Interviewer: A tryptophan sits in a loop of our target, a DUF1820 domain-containing protein, and the starting nanobody leans against it.

The target is: MTKRESPIYKVIFLNQGQVFEMYAKQIYQSDLWGFLEVEEFVFGERTTVVVDPSEEKLKAQFEGVVRSFVPMHSIVRIDEVERMGTPKISEAKGTGNVMPFPVPMPEK

The nanobody, numbered sequentially rather than by an antibody scheme, is: QVQLQESGGGLVQPGGSLRLSCAASGTSAFKILGGWYRQAPGKERELVASIFSNGKTNYAESVEGRFTISRDNVKNTLYLQMNSLKPEDTAMYYCRDFSSGSWGQGTQVTVSS

In silico complex, binder last:
């Protein structure tokens, strides 16, 4: 039994006001304090004829990227998944529940 | 869904020790990355310590050598051992499970002369 499905990590993080949902085969803690290193980003060949514009933007942004240093304070969550979904990029506006930290109600 | 509950905070004298615990319920937690954060009044929440799936730990410079993060995968619990406590360590301490994105409600640590 040499075949185990390699883990795929779904990493959700904030960058410049946008929410990134990315898939990668490697993550590990960086020697740079407060950063997670994310490598081997995956983008799927879809079985559908409909191209996801969000994934197209991500493929273009990550073309040639070997590794990304993602600040841990920007990470919303990380899932180990059995297979990749569709990588997405969306606006973070009005998304308090996707923030890395709870957004307190007022009086602060 | 994961629910996190911190405990072990309290009032302690400078130089004292406390051990914080973060028990997760509902499902397994801290498998990929777990962390302890703190927030002093009027300040931003800051990462204090983290532990990765392979057991590697990292610490903020201000606590390195004094704090130790650990994890018990059987008990589904994250720990922070805090030694040689200083007044500057006074804050609300929060645990975080990055695999669910969940935060605990926090436990207060007060170090006072």
């Amino acid at each position: 039994m040499t075949k185990r499905e390699s883990p795929i990590y779904k990493v959700i993080f904030l960058n410049q006001g946008q929410v990134f949902e990315m898939y990668a085969k490697q993550i590990y803690q960086s020697d740079l304090w407060g950063f997670l290193e994310v490598e081997e980003f995956v983008f799927g060949e879809r079985t559908t004829v409909v191209v996801d514009p969000s994934e197209e933007k991500l493929k273009a942004q990550f073309e040639g990227v070997v590794r990304s240093f993602v600040p841990m304070h920007s990470i919303v969550r990380i899932d180990e998944v059995e297979r990749m979904g569709t990588p997405k990029i969306s606006e973070a506006k009005g998304t308090g529940n996707v923030m890395p930290f709870p957004v307190p109600m007022p009086e602060k | 869904q994961v629910q996190l509950q911190e405990s072990g905070g309290g009032l302690v004298q400078p130089g004292g020790s406390l051990r914080l615990s973060c028990a997760a319920s509902g499902t397994s937690a801290f498998k990929i990355l777990g962390g302890w954060y703190r927030q002093a009044p009027g300040k931003e929440r800051e990462l204090v310590a983290s532990i990765f799936s392979n057991g590697k730990t990292n610490y903020a410079e201000s606590v390195e050598g004094r704090f130790t993060i650990s994890r018990d995968n059987v008990k589904n619990t994250l720990y922070l051992q805090m030694n040689s406590l200083k007044p500057e360590d006074t804050a609300m301490y929060y645990c975080r499970d990055f695999s669910s994105g969940s935060w605990g409600q926090g436990t207060q640590v007060t170090v006072s002369s």

What surrounds that tryptophan?

Designer: Target Trp33 lies near Gln29 and Asp31, which face the binder's CDR2. CDR1 and CDR3 meet the target's helical Met72 and the stretch from Ile75 to Ile78, while the framework covers target Phe101. These structures and all effects on binding come from a prediction model, so they are plausible guesses, not measurements.

Interviewer: The first round is R96T, in CDR3. What does the arginine touch?

Designer: It hydrogen-bonds to the backbone of target Ile75 and Val76. The mutation brings a large predicted loss, and the model cannot place the binder reliably. Threonine is presumably too short to reach those backbone atoms. The starting design remains the parent, meaning the best so far.

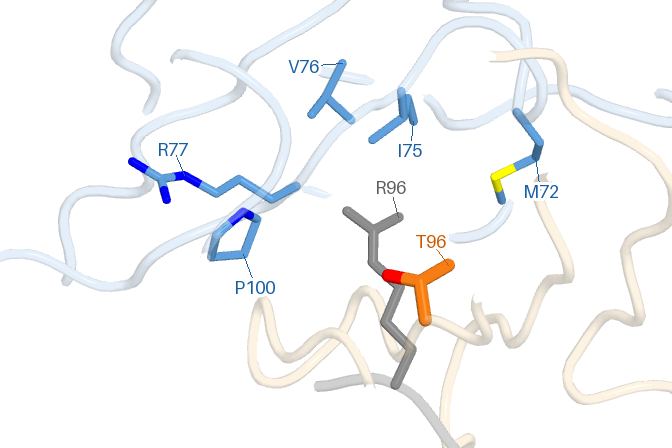
R96T near target Ile75 and Val76, with the old side chain gray, the new one orange and target residues blue. Each close-up shows one of several predicted models, with close polar atoms joined by dashes; the discussion ignores those that don't recur across predictions.

Interviewer: What about N58G, in CDR2?

Designer: Asn58 rests against target Gln29 and Trp33 and hydrogen-bonds to the Ser30 backbone. The mutant is predicted to bind more tightly and becomes the parent. Glycine only grazes Gln29 and Trp33, but binder Leu47 now reaches target Met72. Removing the side chain may let the surfaces settle together, outweighing the lost bond.

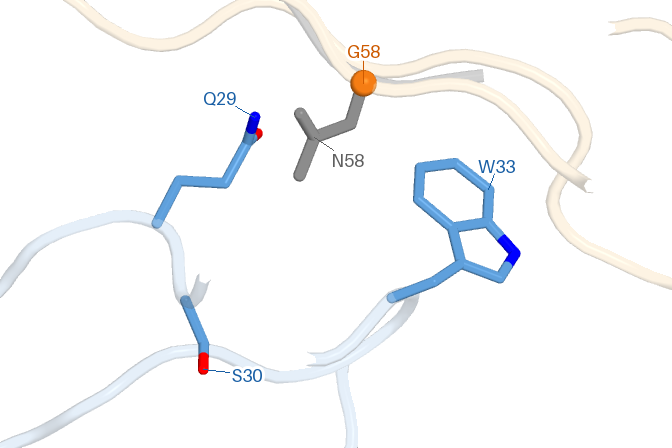
N58G beside target Gln29, Ser30 and Trp33.

Interviewer: And G101R, in CDR3?

Designer: Binder Gly101 just brushes target Val76 and Arg77. Arginine gives a predicted loss, although it lies against Val76 and bonds to the target's Asn97 backbone, while binder Phe52 gains target Leu36. A positive charge so near Arg77 may cost more than these contacts return.

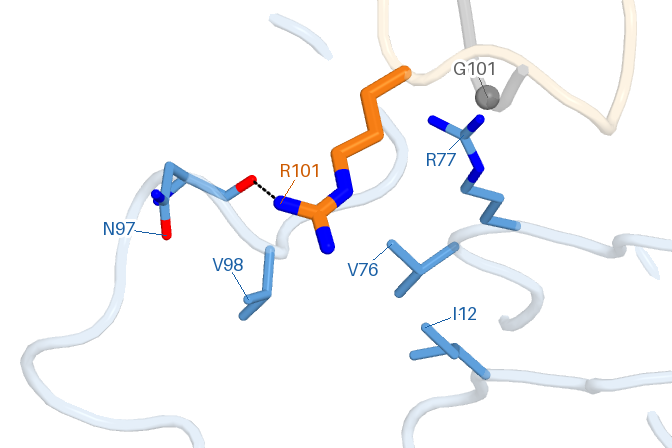
G101R with target Val76, Arg77 and Asn97.

Interviewer: F52Y adds a hydroxyl in CDR2. What happens?

Designer: Phe52 covers target Ile27, Tyr28 and Gln29. With tyrosine, the design is predicted to bind more weakly. The ring keeps Tyr28 and Gln29 but loses Ile27, suggesting that a polar tip suits this hydrophobic spot poorly.

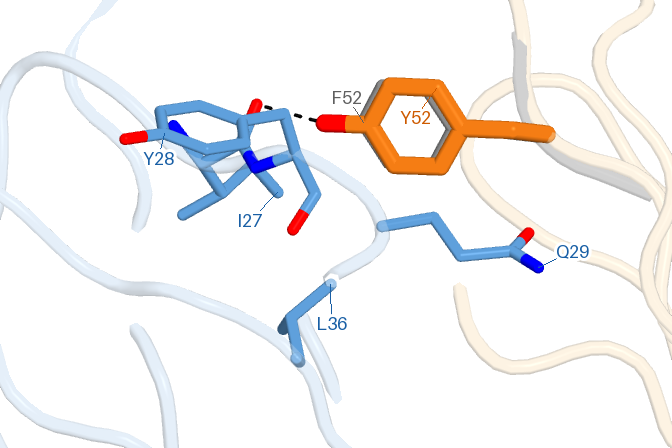
F52Y against target Ile27, Tyr28 and Gln29.

Interviewer: How does its neighbor respond to S53K?

Designer: Ser53 has no lasting contact with the target. Lysine yields a predicted gain and is carried forward alongside Gly58. It hydrogen-bonds to target Tyr9, probably because its long, flexible side chain spans a gap that serine cannot.

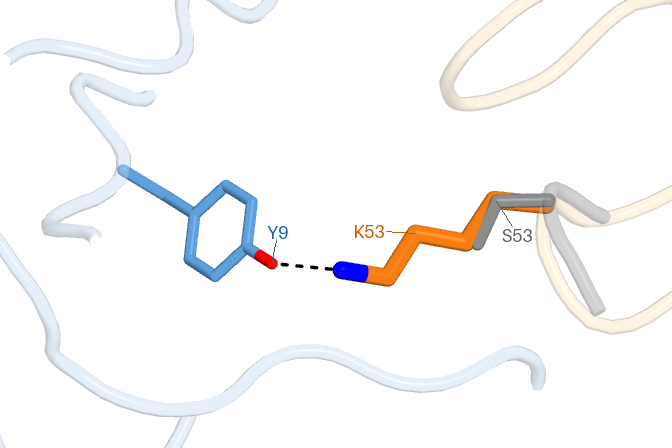
S53K and target Tyr9.

Interviewer: Back in CDR3, what does F98W do?

Designer: Phe98 sits against target Met72 and Ile75, and its backbone pairs with that of Ile78. Predicted binding is essentially unchanged, so the parent stays. Tryptophan preserves those contacts and adds a bond to the Met72 backbone, but binder Arg96 loses one it makes in this parent to the target's Pro100 backbone. The two may cancel.

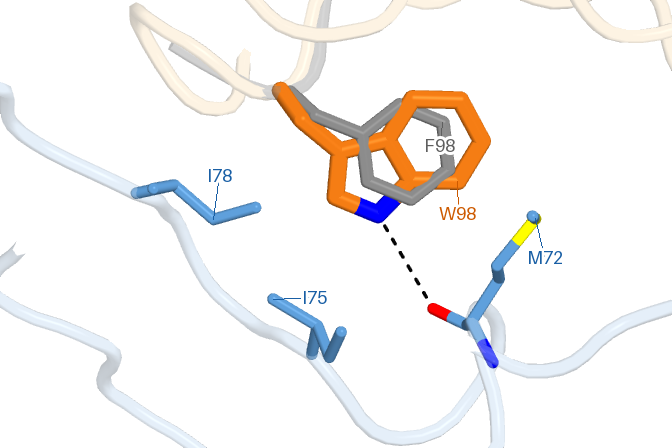
F98W among target Met72, Ile75 and Ile78.

Interviewer: And Y59L, in CDR2?

Designer: Tyr59 only skims target Trp33. The prediction shows no real change, and the mutation is not kept. Leucine skims Trp33 too, so this side chain seems to contribute little.

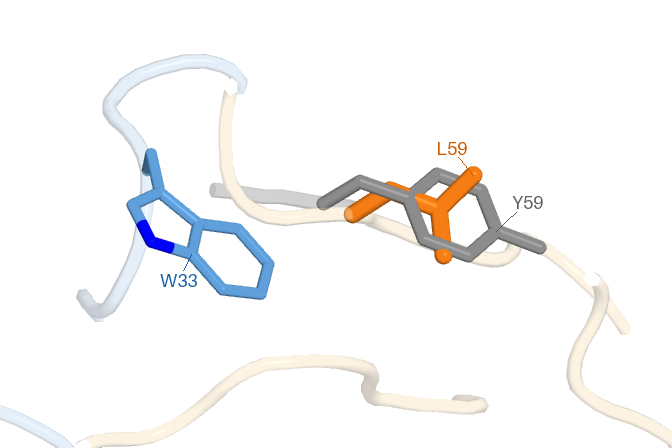
Y59L near target Trp33.

Interviewer: What follows from R96S?

Designer: In this parent, Arg96 bonds to the backbone of target Ile75, Val76 and Pro100 and also rests on that proline. The result is a predicted loss. Serine holds no stable contact, and binder Phe98 slips off target Met72. The arginine may therefore steady the nearby packing as well.

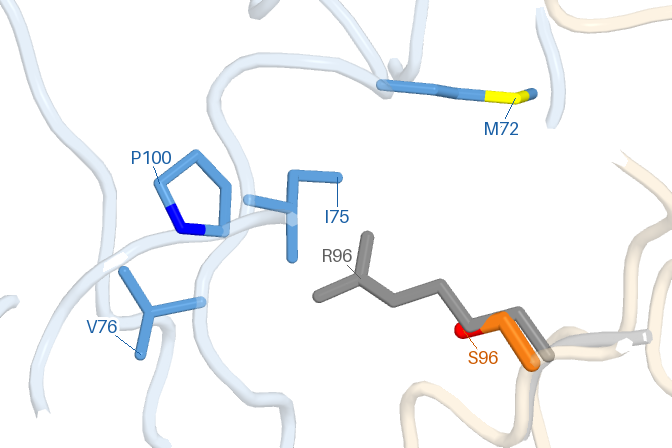
R96S with target Met72, Ile75, Val76 and Pro100.

Interviewer: What about S50M, in CDR2?

Designer: Ser50 hydrogen-bonds to target Gln29. The methionine version is predicted to bind much more weakly. It presses against target Trp33 and Met72, and binder Ile32 and Lys53 gain contacts around target Glu80. But the serine's bond is gone, binder Lys56 loses its bonds to Gln29, and binder Phe52 leaves target Ile27. The extra bulk probably pushes CDR2 out of position.

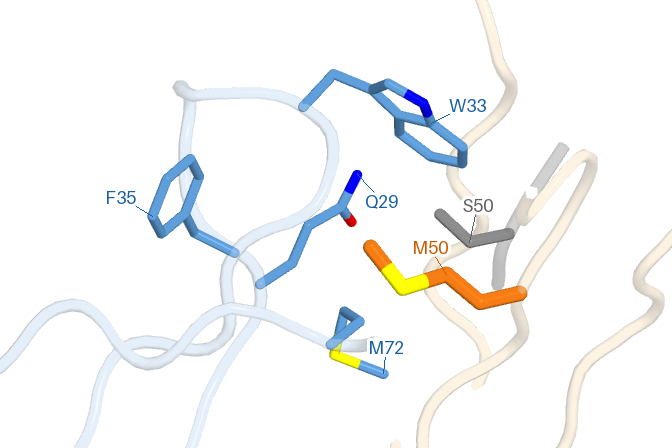
S50M among target Gln29, Trp33 and Met72.

Interviewer: R96Y puts a ring in place of the arginine. How does that fare?

Designer: Arg96 is the link to the backbone of target Ile75, Val76 and Pro100. Tyrosine comes out as a predicted loss, retaining only the Val76 bond. It has reach, but a hydroxyl apparently cannot replace a guanidinium group that donates hydrogen bonds in several directions.

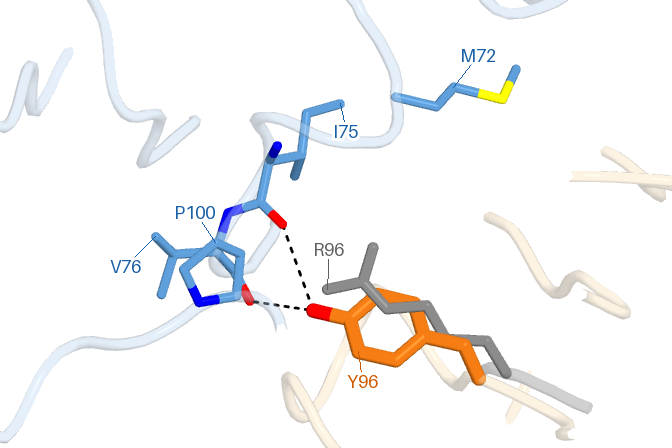
R96Y near target Ile75, Val76 and Pro100.

Interviewer: And F98L?

Designer: Phe98 supplies the ring against target Met72 and Ile75. With leucine, binding is predicted to weaken. It touches target Ile75 and Ile78 and keeps the backbone pairing, but no longer reaches Met72. Binder Arg96 gains a bond to the Met72 backbone, while binder Lys56 loses one to target Gln29. Leucine probably underfills the space.

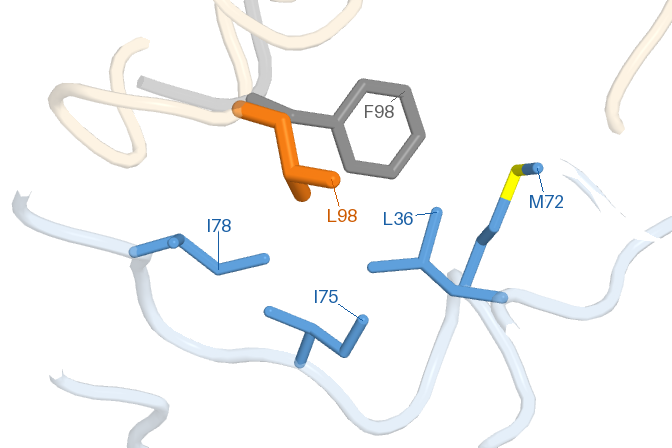
F98L with target Met72, Ile75 and Ile78.

Interviewer: What does F52S do?

Designer: It removes the ring lying across target Ile27, Tyr28 and Gln29, and the design is predicted to bind more weakly. Serine makes only glancing contact with Gln29. Together with the tyrosine result, this suggests the position needs a broad, nonpolar surface.

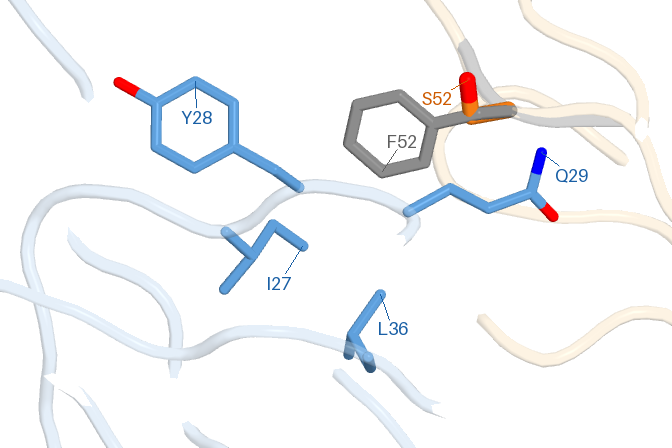
F52S beside target Ile27, Tyr28 and Gln29.

Interviewer: In CDR1, how about L33N?

Designer: Binder Leu33 nestles against target Met72. Here the predicted loss is large. Asparagine merely grazes target Gln29, Leu36 and Met72, and binder Lys56 loses its backbone bond to Gln29. Though similar in size to leucine, a polar amide is probably a poor partner for this greasy patch.

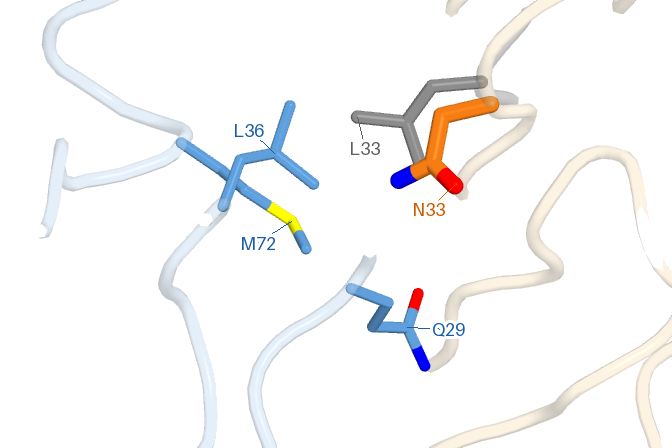
L33N among target Gln29, Leu36 and Met72.

Interviewer: And F98S?

Designer: Phe98 again starts on target Met72 and Ile75. Serine is predicted to bind far more weakly. It touches target Ile78 and keeps the backbone pairing, but abandons Met72 and Ile75. Although binder Ile32 gains target Asp79, bonds to target Gln29 and Pro100 disappear elsewhere. Backbone pairing alone seems insufficient: the less hydrophobic bulk remains below that of phenylalanine, the greater the cost.

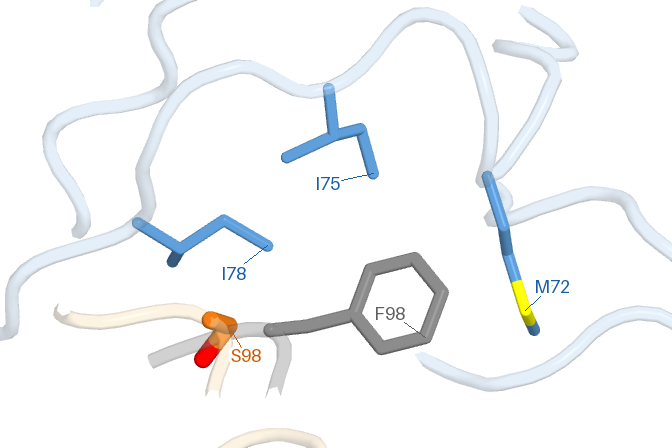
F98S with target Met72, Ile75 and Ile78.

Interviewer: What happens with G101Y?

Designer: Binder Gly101 is still hardly in contact with target Val76 and Arg77. Tyrosine produces a predicted gain and joins Gly58 and Lys53 in the parent. Its ring lies against both residues, while binder Ile32 gains target Asp79 and Glu80, and binder Ser50 gains target Trp33. Unlike arginine, it can cover this surface without bringing a like charge to Arg77, which may explain the difference.

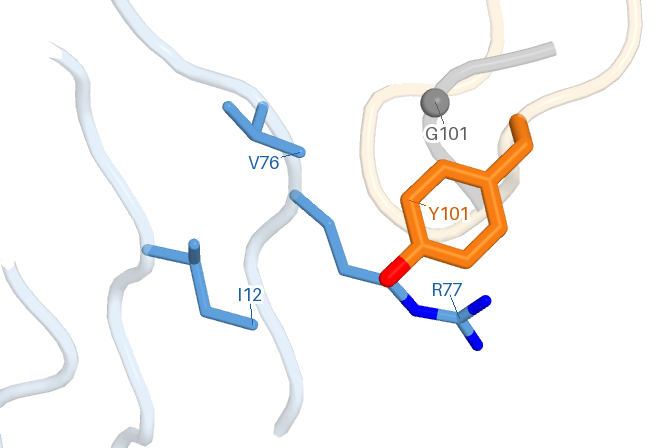
G101Y beside target Val76 and Arg77.

Interviewer: How does that parent take S50H?

Designer: Ser50 now touches target Trp33 and Met72 besides bonding to Gln29. Histidine means a predicted loss. It keeps Trp33 and Met72, and binder Phe52 gains target Leu36, but the Gln29 bond goes. Binder Lys56 also loses its bonds to Gln29 and its salt bridge with target Asp31. As with methionine, a larger side chain appears to dislodge the polar contacts nearby.

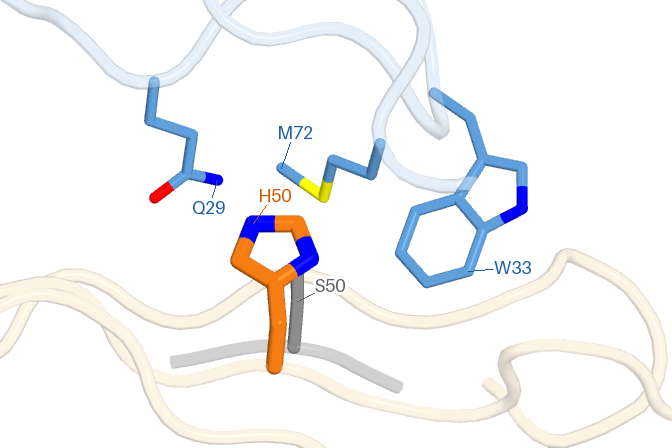
S50H among target Gln29, Trp33 and Met72.

Interviewer: What about R96N?

Designer: Arg96 here bonds to the backbone of target Ile75 and Val76. Predicted binding falls sharply. Asparagine rests on target Phe101 instead, and the binder's Ile32, Ser99 and Tyr101 lose contacts with target Glu80, Ile78 and Arg77, respectively. An amide can donate hydrogen bonds, but this one is probably too short to reach the arginine's partners.

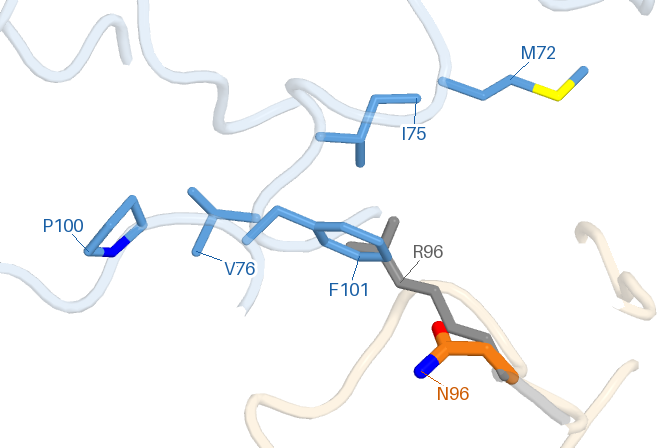
R96N with target Ile75, Val76 and Phe101.

Interviewer: And Y101M?

Designer: Binder Tyr101 lies over target Val76 and Arg77. Methionine leaves predicted binding about level, so tyrosine stays. It covers the same residues, suggesting that uncharged bulk matters here more than an aromatic ring.

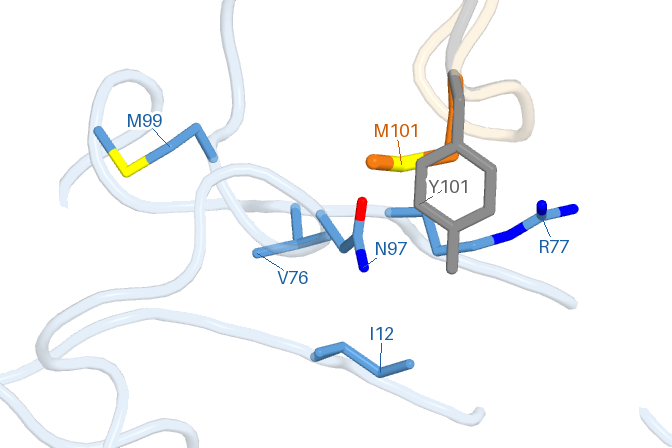
Y101M against target Val76 and Arg77.

Interviewer: Which design comes out best overall?

Designer: The one combining N58G, S53K and G101Y. It is predicted to bind much more tightly than the starting nanobody, and the model is confident about its interface.

Its sequence is: QVQLQESGGGLVQPGGSLRLSCAASGTSAFKILGGWYRQAPGKERELVASIFKNGKTGYAESVEGRFTISRDNVKNTLYLQMNSLKPEDTAMYYCRDFSSYSWGQGTQVTVSS

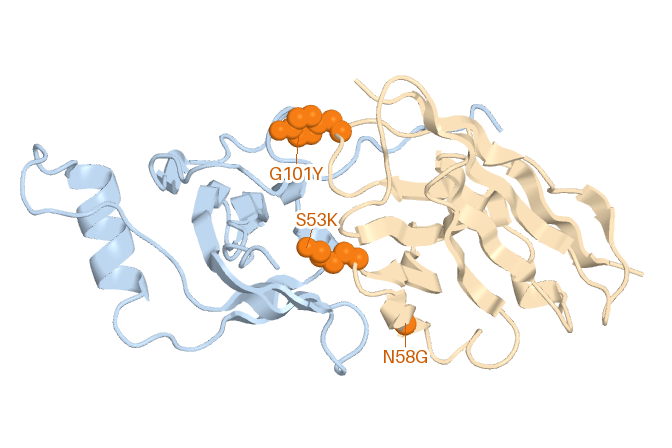
The final complex, with the target pale blue, the binder pale orange and the side chains that differ from the start as orange spheres.

Interviewer: So what does this target want from a binder?

Designer: The predictions favor arginine at binder position 96, reaching the backbone of target Ile75 and Val76; every replacement tried gives a predicted loss. Around target Met72, they favor hydrophobic packing from leucine at binder position 33 and a large aromatic at 98. They also prefer phenylalanine at 52, across target Ile27 to Gln29.

Near target Gln29 and Trp33, small residues do best: serine at binder position 50 and glycine at 58, with binder Lys56 holding Gln29 and Asp31. Further contacts come from lysine at 53, reaching target Tyr9, and uncharged bulk at 101, covering target Val76 and Arg77.

The predictions argue against crowding binder position 50, shrinking 52 or 98, putting polar groups at 33 or 52, and placing a positive charge at 101. A new contact seems to help only when the central ones survive.